Biochemist: Which surface does this antibody Fv cover on its target, a mycobacterial DUF4352 domain-containing protein? Here are the sequences.

Target: MRRNTALAWILVALAASGCLGARHASAPSINDEVRVGELAFTVTSINLGVPATGHRTVQGVFHVVNLMVQNKGDRPRSVFCQDQTLRDPAGKRYTNVANIESPGDLVRIDPGAKVLVKCAFDVPSGTLPAAIELRDSPYSRGVTVRLLGGG

Starting Fv: VH: QVQLVQSGAEVKKPGASVKVSCKASGYISVSTSFHWVRQAPGQGLEWMGRILFLLGTTKYAPRLQDRVTMTRDTSTSTVYMELSSLRSEDTAVYYCARSEKPSRRGYSPFAYWGQGTTVTVSS VL: DVVMTQSPLSLPVTLGQPASISCKSSQSLDDDDGNTELNWFQQRPGQSPRRLIYKVSNRDSGVPDRFSGSGSGTDFTLKISRVEAEDVGVYYCMQDTVLPITFGQGTRLEIK

Backbone model:
């Protein structure tokens, strides 16, 4: 009975460790390609603390998240920085964002094409960017990519 | 109340440059953009380009990209459009217009327009 | 560039009668999200353009309900149910789906 209980615990621990290890090992970070619907996103880099100018609604800095986005589908698709969410280590969401290099509109991506998208998040000075939630539409659950400690 | 107030009329010779200003009032967000649109006498509207106010990034109409420069001064809430190497066909009224895109479905294109600035290019 | 073609270019209308302006684009203006960035502007004589309708059918604040917009894909229409004297001016459609932003040629509305 004691040996069988110990063996059962060892097997459960190995299975749980395997699941946890695989889940942690597969968690995407900077330079990992992730699929969100028919779009493939890669966070290629992040530029921290880009100076912002004050105005009545914003008093902070920009964290610029650089994305490579490829349309893996067979129809034209769009990506929009305002669908993306930046999170700090406490899980606080930051959604005040705009595309720095394209018009403030949707970025259209033809089938098979890749585009560079630079999303500038307006955040309080000193905010640490822990993760970004990447979405192909405002209704998508999205995929989380870790930013801290990544490379 | 959002207002866009432009600089006064200009008379220029061919080959010169003109710089038109547009002073904005009201709240400005990271998604606020200003567009420049011109209208030659008796003609329609031509989009020249736009600037994201806070980020300072620009997009220009391909026909004008070699001659147009858009800048802004965040401390005075003012955007500028400079057109160089002026020709007689650049004679037009130049308008600034304001757009907002805070979300995918929250787009408010060209909701506010300046009063226009007449630029006359004559020899 | 997306070409925006308006018809008619000149529209004489009897006061109190309806008016209809067509705008056709050289390619579909529908995006994958169901957004269509087709907008209508009015320019009264000697004035700046004024937005009337945005995203095909959304009337701007302060625009009378006699103005309505409709359409999809490449075919769009602005209607005025009963033309009033203050409606005299030039009407422009504009697409903002694809850069560069492009306008129709304008439709000049006059009272007969």
């Amino acid at each position: 009975m004691r040996r069988n209980t110990a063996l059962a615990w060892i097997l459960v621990a190995l299975a749980a460790s395997g699941c946890l290890g695989a889940r942690h090992a597969s968690a995407p970070s900077i330079n990992d390609e992730v699929r969100v619907g028919e779009l493939a996103f890669t966070v290629t880099s992040i530029n921290l603390g880009v100076p912002a100018t004050g105005h009545r609604t914003v008093q902070g800095v920009f964290h610029v998240v650089n994305l490579m986005v490829q349309n893996k589908g067979d129809r034209p698709r769009s990506v929009f920085c305002q669908d993306q969410t930046l999170r700090d280590p406490a899980g606080k969401r930051y959604t005040n964002v705009a595309n720095i290099e394209s018009p403030g509109d949707l970025v259209r991506i033809d089938p098979g094409a890749k585009v560079l998208v630079k999303c500038a998040f307006d955040v309080p000075s000193g905010t640490l960017p822990a993760a970004i939630e990447l979405r192909d539409s405002p209704y998508s659950r999205g995929v989380t990519v870790r930013l801290l400690g990544g490379g | 109340q959002v207002q866009l107030v432009q600089s006064g009329a200009e008379v220029k010779k061919p080959g010169a440059s003109v710089k038109v200003s547009c002073k904005a009032s009201g709240y400005i967000s990271v998604s606020t953009s200003f567009h420049w649109v011109r209208q030659a006498p008796g003609q329609g509207l031509e989009w020249m380009g736009r600037i994201l106010f806070l980020l300072g990034t620009t997009k220009y109409a391909p026909r004008l990209q070699d001659r147009v420069t858009m800048t802004r001064d965040t401390s005075t809430s003012t955007v500028y459009m400079e057109l160089s190497s002026l020709r007689s066909e650049d004679t037009a009224v130049y308008y600034c217009a304001r757009s907002e895109k805070p979300s995918r479905r929250g787009y408010s294109p060209f909701a506010y327009w300046g009063q226009g600035t007449t630029v006359t290019v004559s020899s | 560039d997306v070409v925006m073609t308006q018809s008619p270019l000149s529209l004489p209308v009897t006061l109190g009668q309806p008016a209809s302006i067509s705008c056709k684009s050289s390619q579909s203006l529908d995006d994958d999200d169901g957004n269509t960035e087709l907008n209508w502007f009015q320019q009264r004589p000697g004035q700046s353009p004024r937005r009337l309708i945005y995203k095909v059918s959304n009337r701007d604040s302060g625009v009378p309900d006699r103005f309505s917009g409709s359409g999809s894909g490449t075919d769009f229409t602005l209607k005025i149910s009963r033309v009033e004297a203050e409606d005299v001016g030039v009407y422009y459609c504009m697409q903002d789906t694809v850069l560069p932003i492009t306008f129709g040629q304008g439709t000049r509305l006059e009272i007969k």

Structural biologist: Mostly loops and neighboring strands, though the starting Fv has no reliable placement. All the structures and binding effects I describe are computed, not measured. Numbering runs sequentially along each chain; residues marked heavy or light are the antibody's, and the rest are the target's. Each round mutates the parent, the best design so far, which only an improvement replaces.

Biochemist: Is predicted binding worse or better with phenylalanine in place of heavy Ile28 and arginine in place of heavy Ser33?

Structural biologist: Better, so both stay. A defined pose appears, with the arginine forming a salt bridge to Asp105 and hydrogen bonds to the Asn99 and Pro103 backbone. The phenylalanine makes no consistent contact, though this round cannot separate their effects.

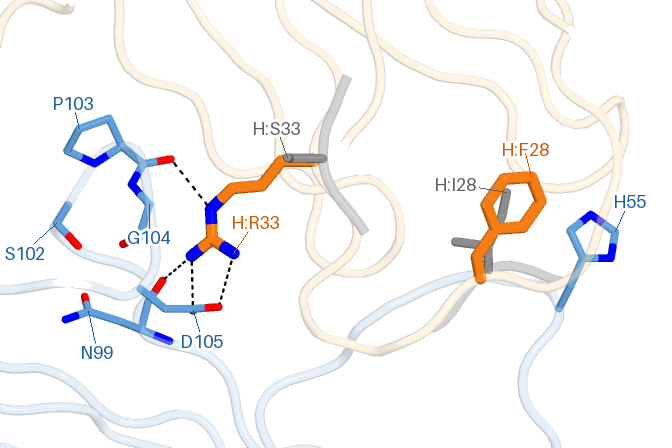
Heavy Phe28 and Arg33 near target Asn99, Pro103 and Asp105, with old side chains gray, new ones orange and target residues blue. Here and below, any dashes link polar atoms that lie close in one sampled model; only those that persist from model to model count as bonds in the text.

Biochemist: Would alanine in place of heavy Val30 make a stronger or weaker binder?

Structural biologist: Stronger, by prediction, and it carries forward. Valine lay against Phe62, Asn96, Val97 and Ala98. Alanine keeps Asn96 and Val97 and hydrogen-bonds to Asn96 through its backbone, perhaps because less bulk allows a closer approach.

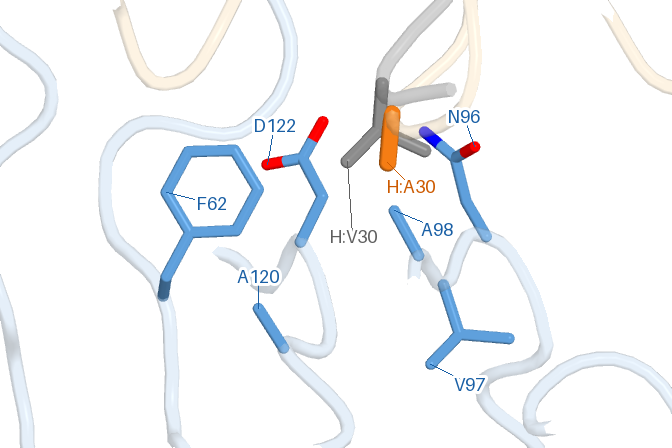
Alanine in place of heavy Val30, near target Phe62, Asn96 and Val97.

Biochemist: What happens with isoleucine in place of heavy Phe28, alanine in place of heavy Arg33 and leucine in place of light Ile101?

Structural biologist: Predicted binding falls sharply, and the pose becomes uncertain. I suspect the missing arginine bonds, although light Ile101 also touched Pro103.

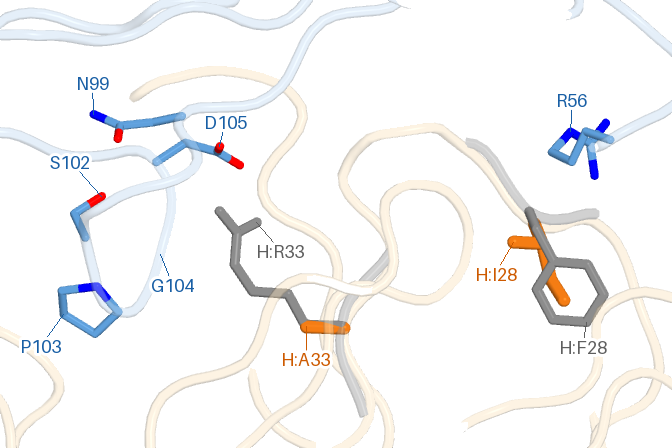
Heavy Ile28 and Ala33 laid onto the parent's pose, near target Asn99 and Asp105.

Biochemist: Does it attach better with valine in place of both heavy Leu54 and Leu55, and methionine in place of light Thr97?

Structural biologist: No, less well in the model. Both valines reach Phe62, while the methionine only grazes the target. Heavy Arg33 loses its hold on Gly104, which may contribute.

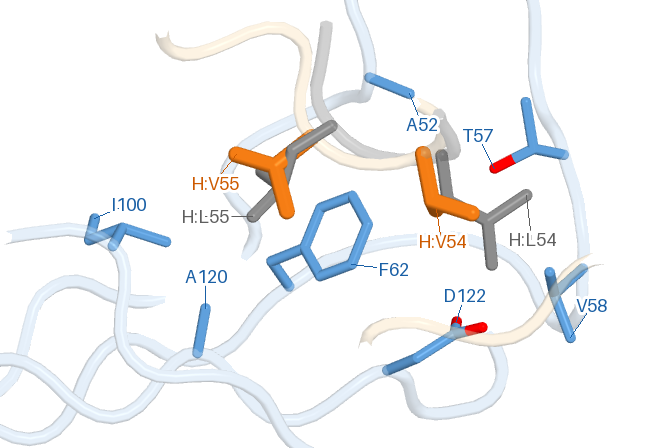
Valines in place of heavy Leu54 and Leu55, near target Val58, Phe62 and Ile100.

Biochemist: Worse or better with lysine in place of heavy Arg50 and valine in place of light Asn35?

Structural biologist: Far worse by prediction, with no dependable pose. The arginine bonded to the Ser102 backbone, and the asparagine rested against Ser78, Phe80 and Leu106. Either loss could matter.

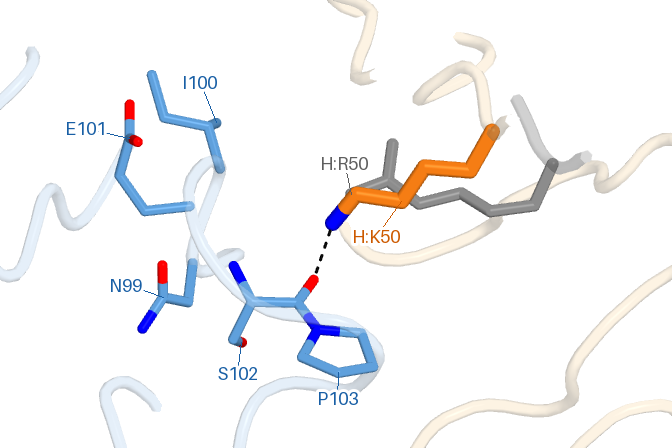
Lysine in place of heavy Arg50, near target Ser102 and Pro103.

Biochemist: Stronger or weaker with proline in place of heavy Ala30?

Structural biologist: Much weaker, as computed, and no longer reliably placed. Proline lacks an amide hydrogen and restricts the backbone, so it plausibly disrupts alanine's bond to Asn96.

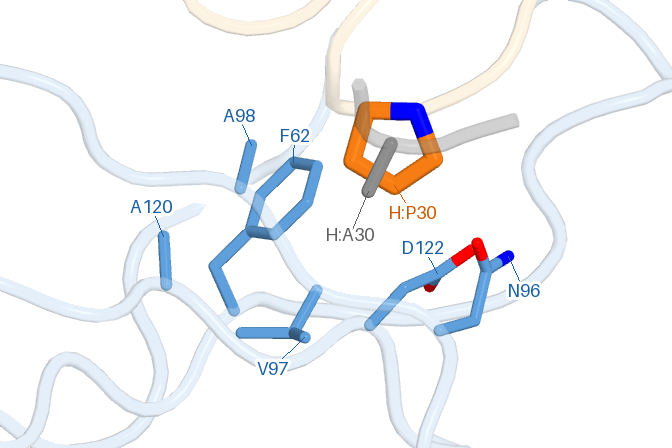
Proline in place of heavy Ala30, near target Asn96 and Val97.

Biochemist: What does aspartate in place of light Asn35 do to binding?

Structural biologist: It is expected to stay put. Contact with Leu106 survives while Ser78 and Phe80 drop away, suggesting those two add little here.

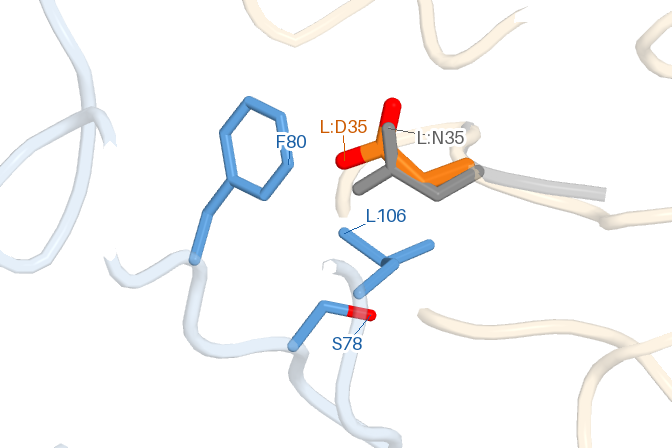
Aspartate in place of light Asn35, near target Ser78, Phe80 and Leu106.

Biochemist: Does attachment improve with valine in place of heavy Ala30 and alanine in place of heavy Arg33?

Structural biologist: No, modelled binding weakens and the pose is unresolved. The first round's design held a pose with this valine and differs only in having the arginine, which points to that residue as an anchor.

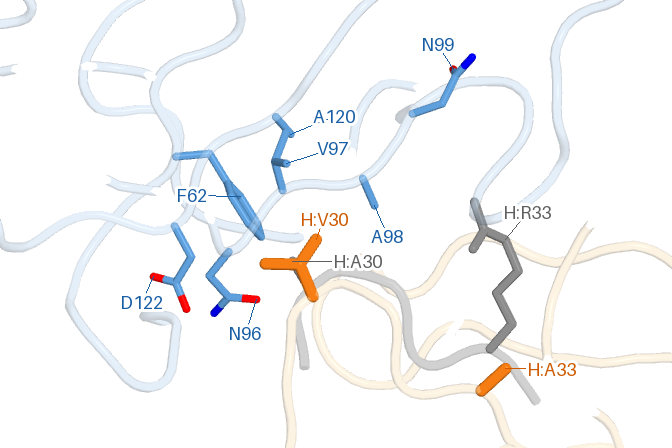
Heavy Val30 and Ala33, near target Asn96, Val97 and Asn99.

Biochemist: Is binding worse or better with serine in place of heavy Lys101 and lysine in place of heavy Pro102?

Structural biologist: Better in the prediction, giving a new parent. The old lysine leaned on Gln82; the serine hydrogen-bonds to Asp105. Heavy position 102 has no lasting contact before or after, but packing appears elsewhere against His55, Phe62 and Ile100. Neither mutation earns sole credit.

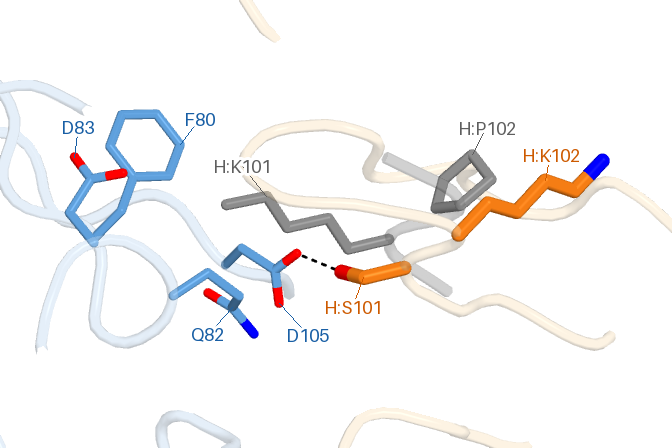
Heavy Ser101 and Lys102, near target Gln82 and Asp105.

Biochemist: Stronger or weaker with glycine in place of heavy Ser29 and threonine in place of light Val98?

Structural biologist: Neither; computed binding is comparable. Old and new residues alike merely brush Asn96 and Pro103, respectively.

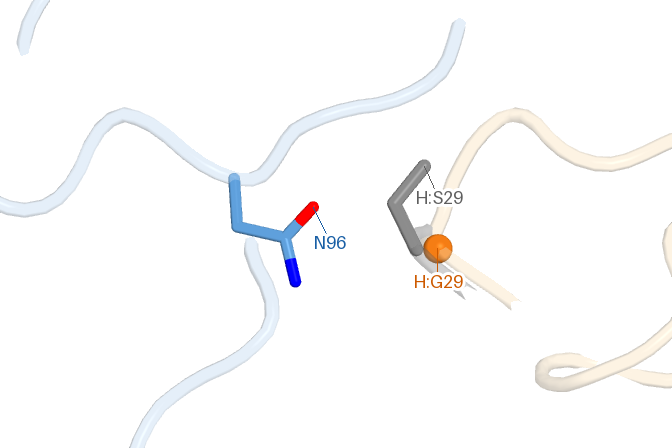
Glycine in place of heavy Ser29, near target Asn96.

Biochemist: What happens with lysine in place of heavy Arg33?

Structural biologist: Predicted binding goes down. Lysine keeps the Asp105 salt bridge but loses the hydrogen bonds to the Asn99, Pro103 and Gly104 backbone. Charge alone seems insufficient: arginine's branched tip can donate to several carbonyls along a loop.

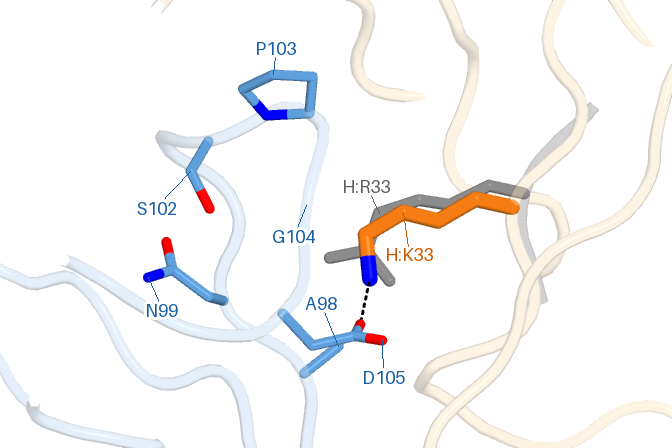
Lysine in place of heavy Arg33, near target Asn99, Gly104 and Asp105.

Biochemist: Does it hold better with valine in place of light Thr97 and tryptophan in place of light Leu99?

Structural biologist: No, about as before in the model. Tryptophan retains Pro103 and bonds to the Glu101 backbone, but valine gives up threonine's Arg108 packing. Heavy Arg50 and heavy Lys59 lose bonds too, so the changes may cancel.

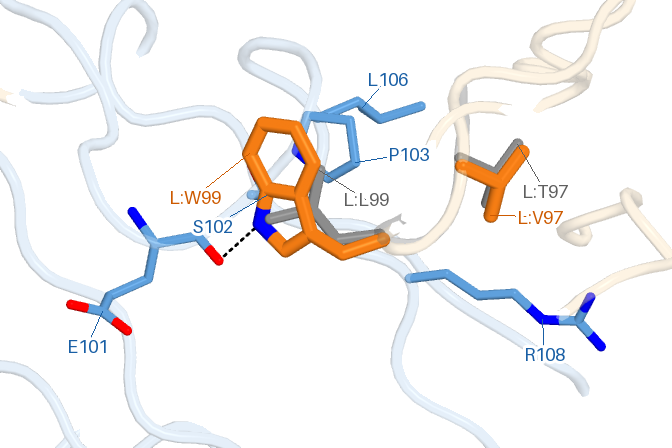
Light Val97 and Trp99, near target Glu101, Pro103 and Arg108.

Biochemist: Worse or better with asparagine in place of heavy Ala30, threonine in place of heavy Arg33 and serine in place of heavy Arg104?

Structural biologist: Predicted to be much worse, without a trustworthy pose. Two already sensitive positions change, along with an arginine that contacted Gln82, Asp83 and Pro138, so blame cannot be divided.

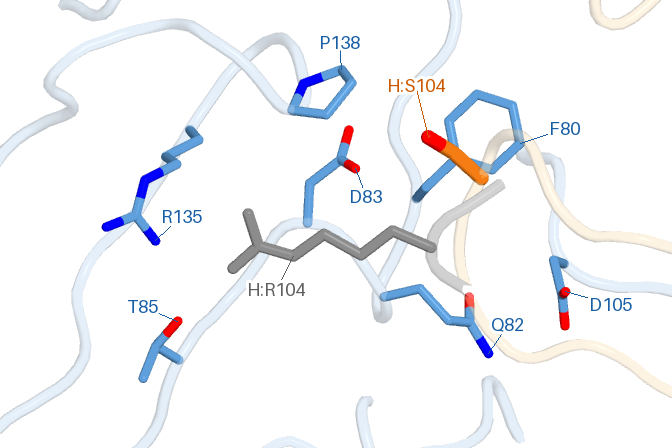
Serine in place of heavy Arg104, laid onto the parent's pose near target Gln82, Asp83 and Pro138.

Biochemist: Would phenylalanine in place of heavy His35 and threonine in place of heavy Arg104 strengthen or weaken it?

Structural biologist: Neither, by prediction. Histidine's faint Pro103 contact goes, and threonine only skims Gln82 and Pro138. The arginine sat near positively charged Arg93 and Arg135, so relieved repulsion might offset its lost hydrogen bonds.

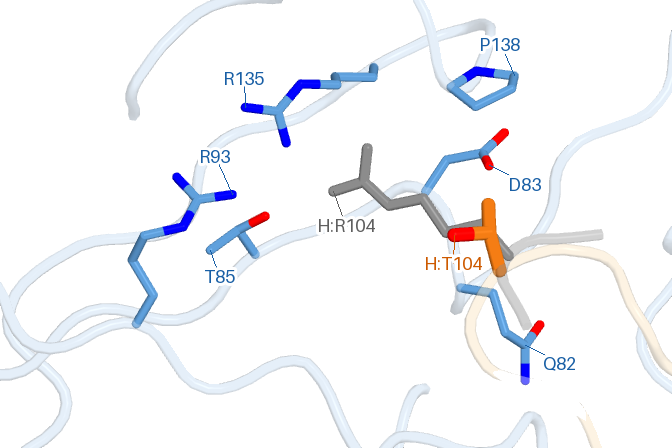
Threonine in place of heavy Arg104, near target Gln82, Arg93, Arg135 and Pro138.

Biochemist: What about glycine in place of heavy Ser29 alone?

Structural biologist: Expected binding stays level. Either residue hardly reaches Asn96, so the serine side chain seems dispensable.

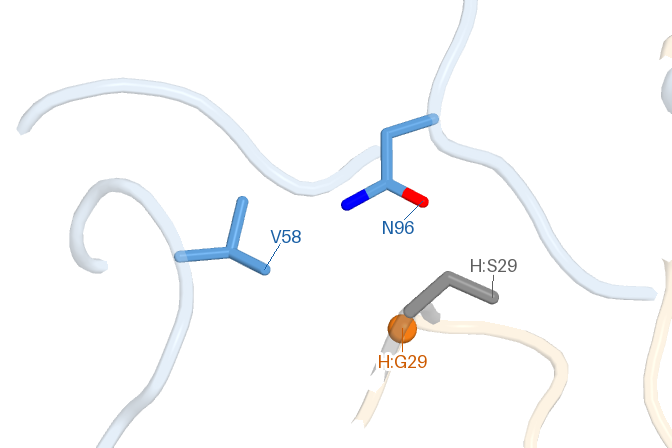
Glycine in place of heavy Ser29, beside target Asn96.

Biochemist: Does it attach better with aspartate in place of heavy Ser29, valine in place of light Thr97 and leucine in place of light Val98?

Structural biologist: Yes, in the prediction, and all three are kept. Each new residue only grazes the target. Light Asp31 gains contact with Arg108 and heavy Arg104 bonds to the Asp83 backbone, but other bonds disappear. The contacts don't clearly explain the gain.

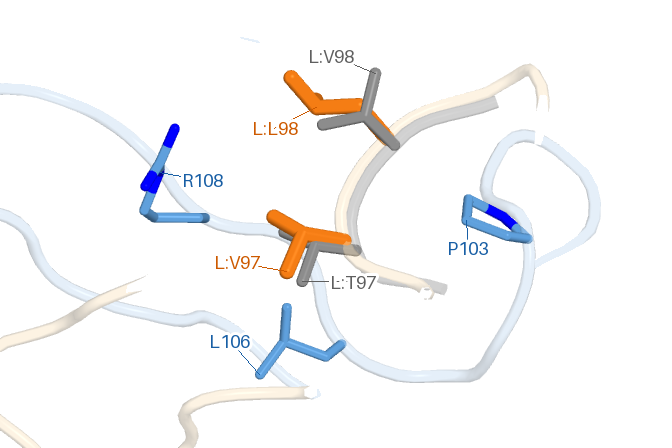
Light Val97 and Leu98, near target Pro103, Leu106 and Arg108.

Biochemist: Is binding worse or better with serine in place of light Asp96 and phenylalanine in place of light Leu99?

Structural biologist: Better, as modelled, and both stay. Serine drops aspartate's marginal contacts with Pro103 and Gly104. Phenylalanine meets Pro103 as leucine did, now joined by heavy Trp47 and heavy Arg50. Aromatic rings suit proline, but removing the nearby charge could also help.

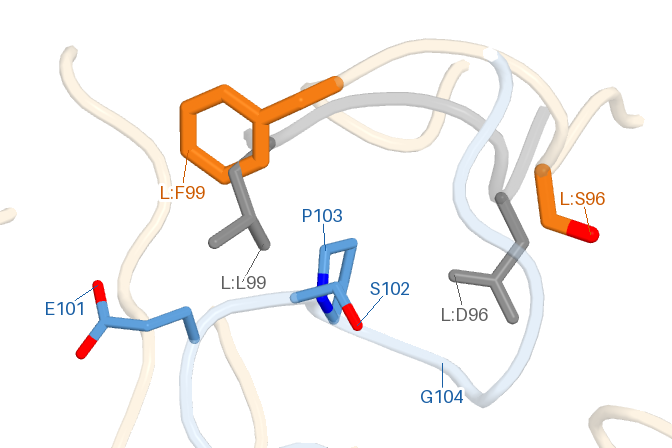
Light Ser96 and Phe99, near target Pro103 and Gly104.

Biochemist: Which design is best overall?

Structural biologist: That one, predicted to bind far better than the start, with a confidently modelled interface.

Its sequence: VH: QVQLVQSGAEVKKPGASVKVSCKASGYFDASTRFHWVRQAPGQGLEWMGRILFLLGTTKYAPRLQDRVTMTRDTSTSTVYMELSSLRSEDTAVYYCARSESKSRRGYSPFAYWGQGTTVTVSS VL: DVVMTQSPLSLPVTLGQPASISCKSSQSLDDDDGNTELNWFQQRPGQSPRRLIYKVSNRDSGVPDRFSGSGSGTDFTLKISRVEAEDVGVYYCMQSVLFPITFGQGTRLEIK

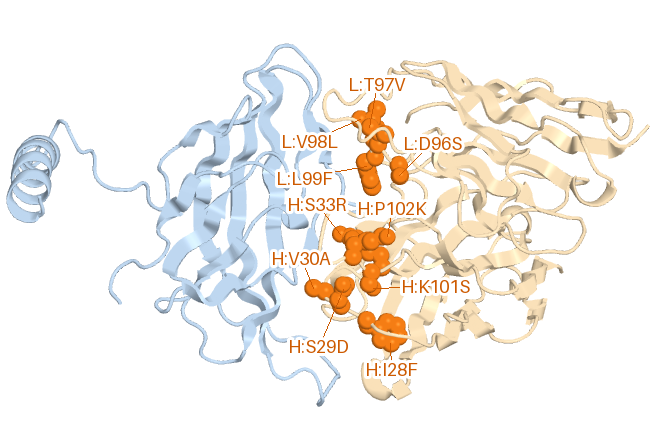
The whole final complex, with the target pale blue, the binder pale orange and side chains that differ from the start as orange spheres.

Biochemist: So what does this target want from a binder?

Structural biologist: The predictions favor gripping its loop from Asn99 to Asp105. Arginine at heavy 33 supplies both backbone hydrogen bonds and a salt bridge, while heavy Arg50 adds further backbone bonds. Heavy Trp47, light Phe99 and light Ile101 give Pro103 nonpolar neighbors, and a small alanine at heavy 30 fits beside Asn96.

The model also sets heavy Leu52 and Leu55 against Ile100, heavy Arg105 against Asp83, and light Asp32 and Asp33 against the basic patch of Arg75 and Arg77, though no round isolates these. The predictions argue against replacing heavy Arg33, even with lysine, putting valine or proline at heavy 30, or combining lysine at heavy 50 with valine at light 35.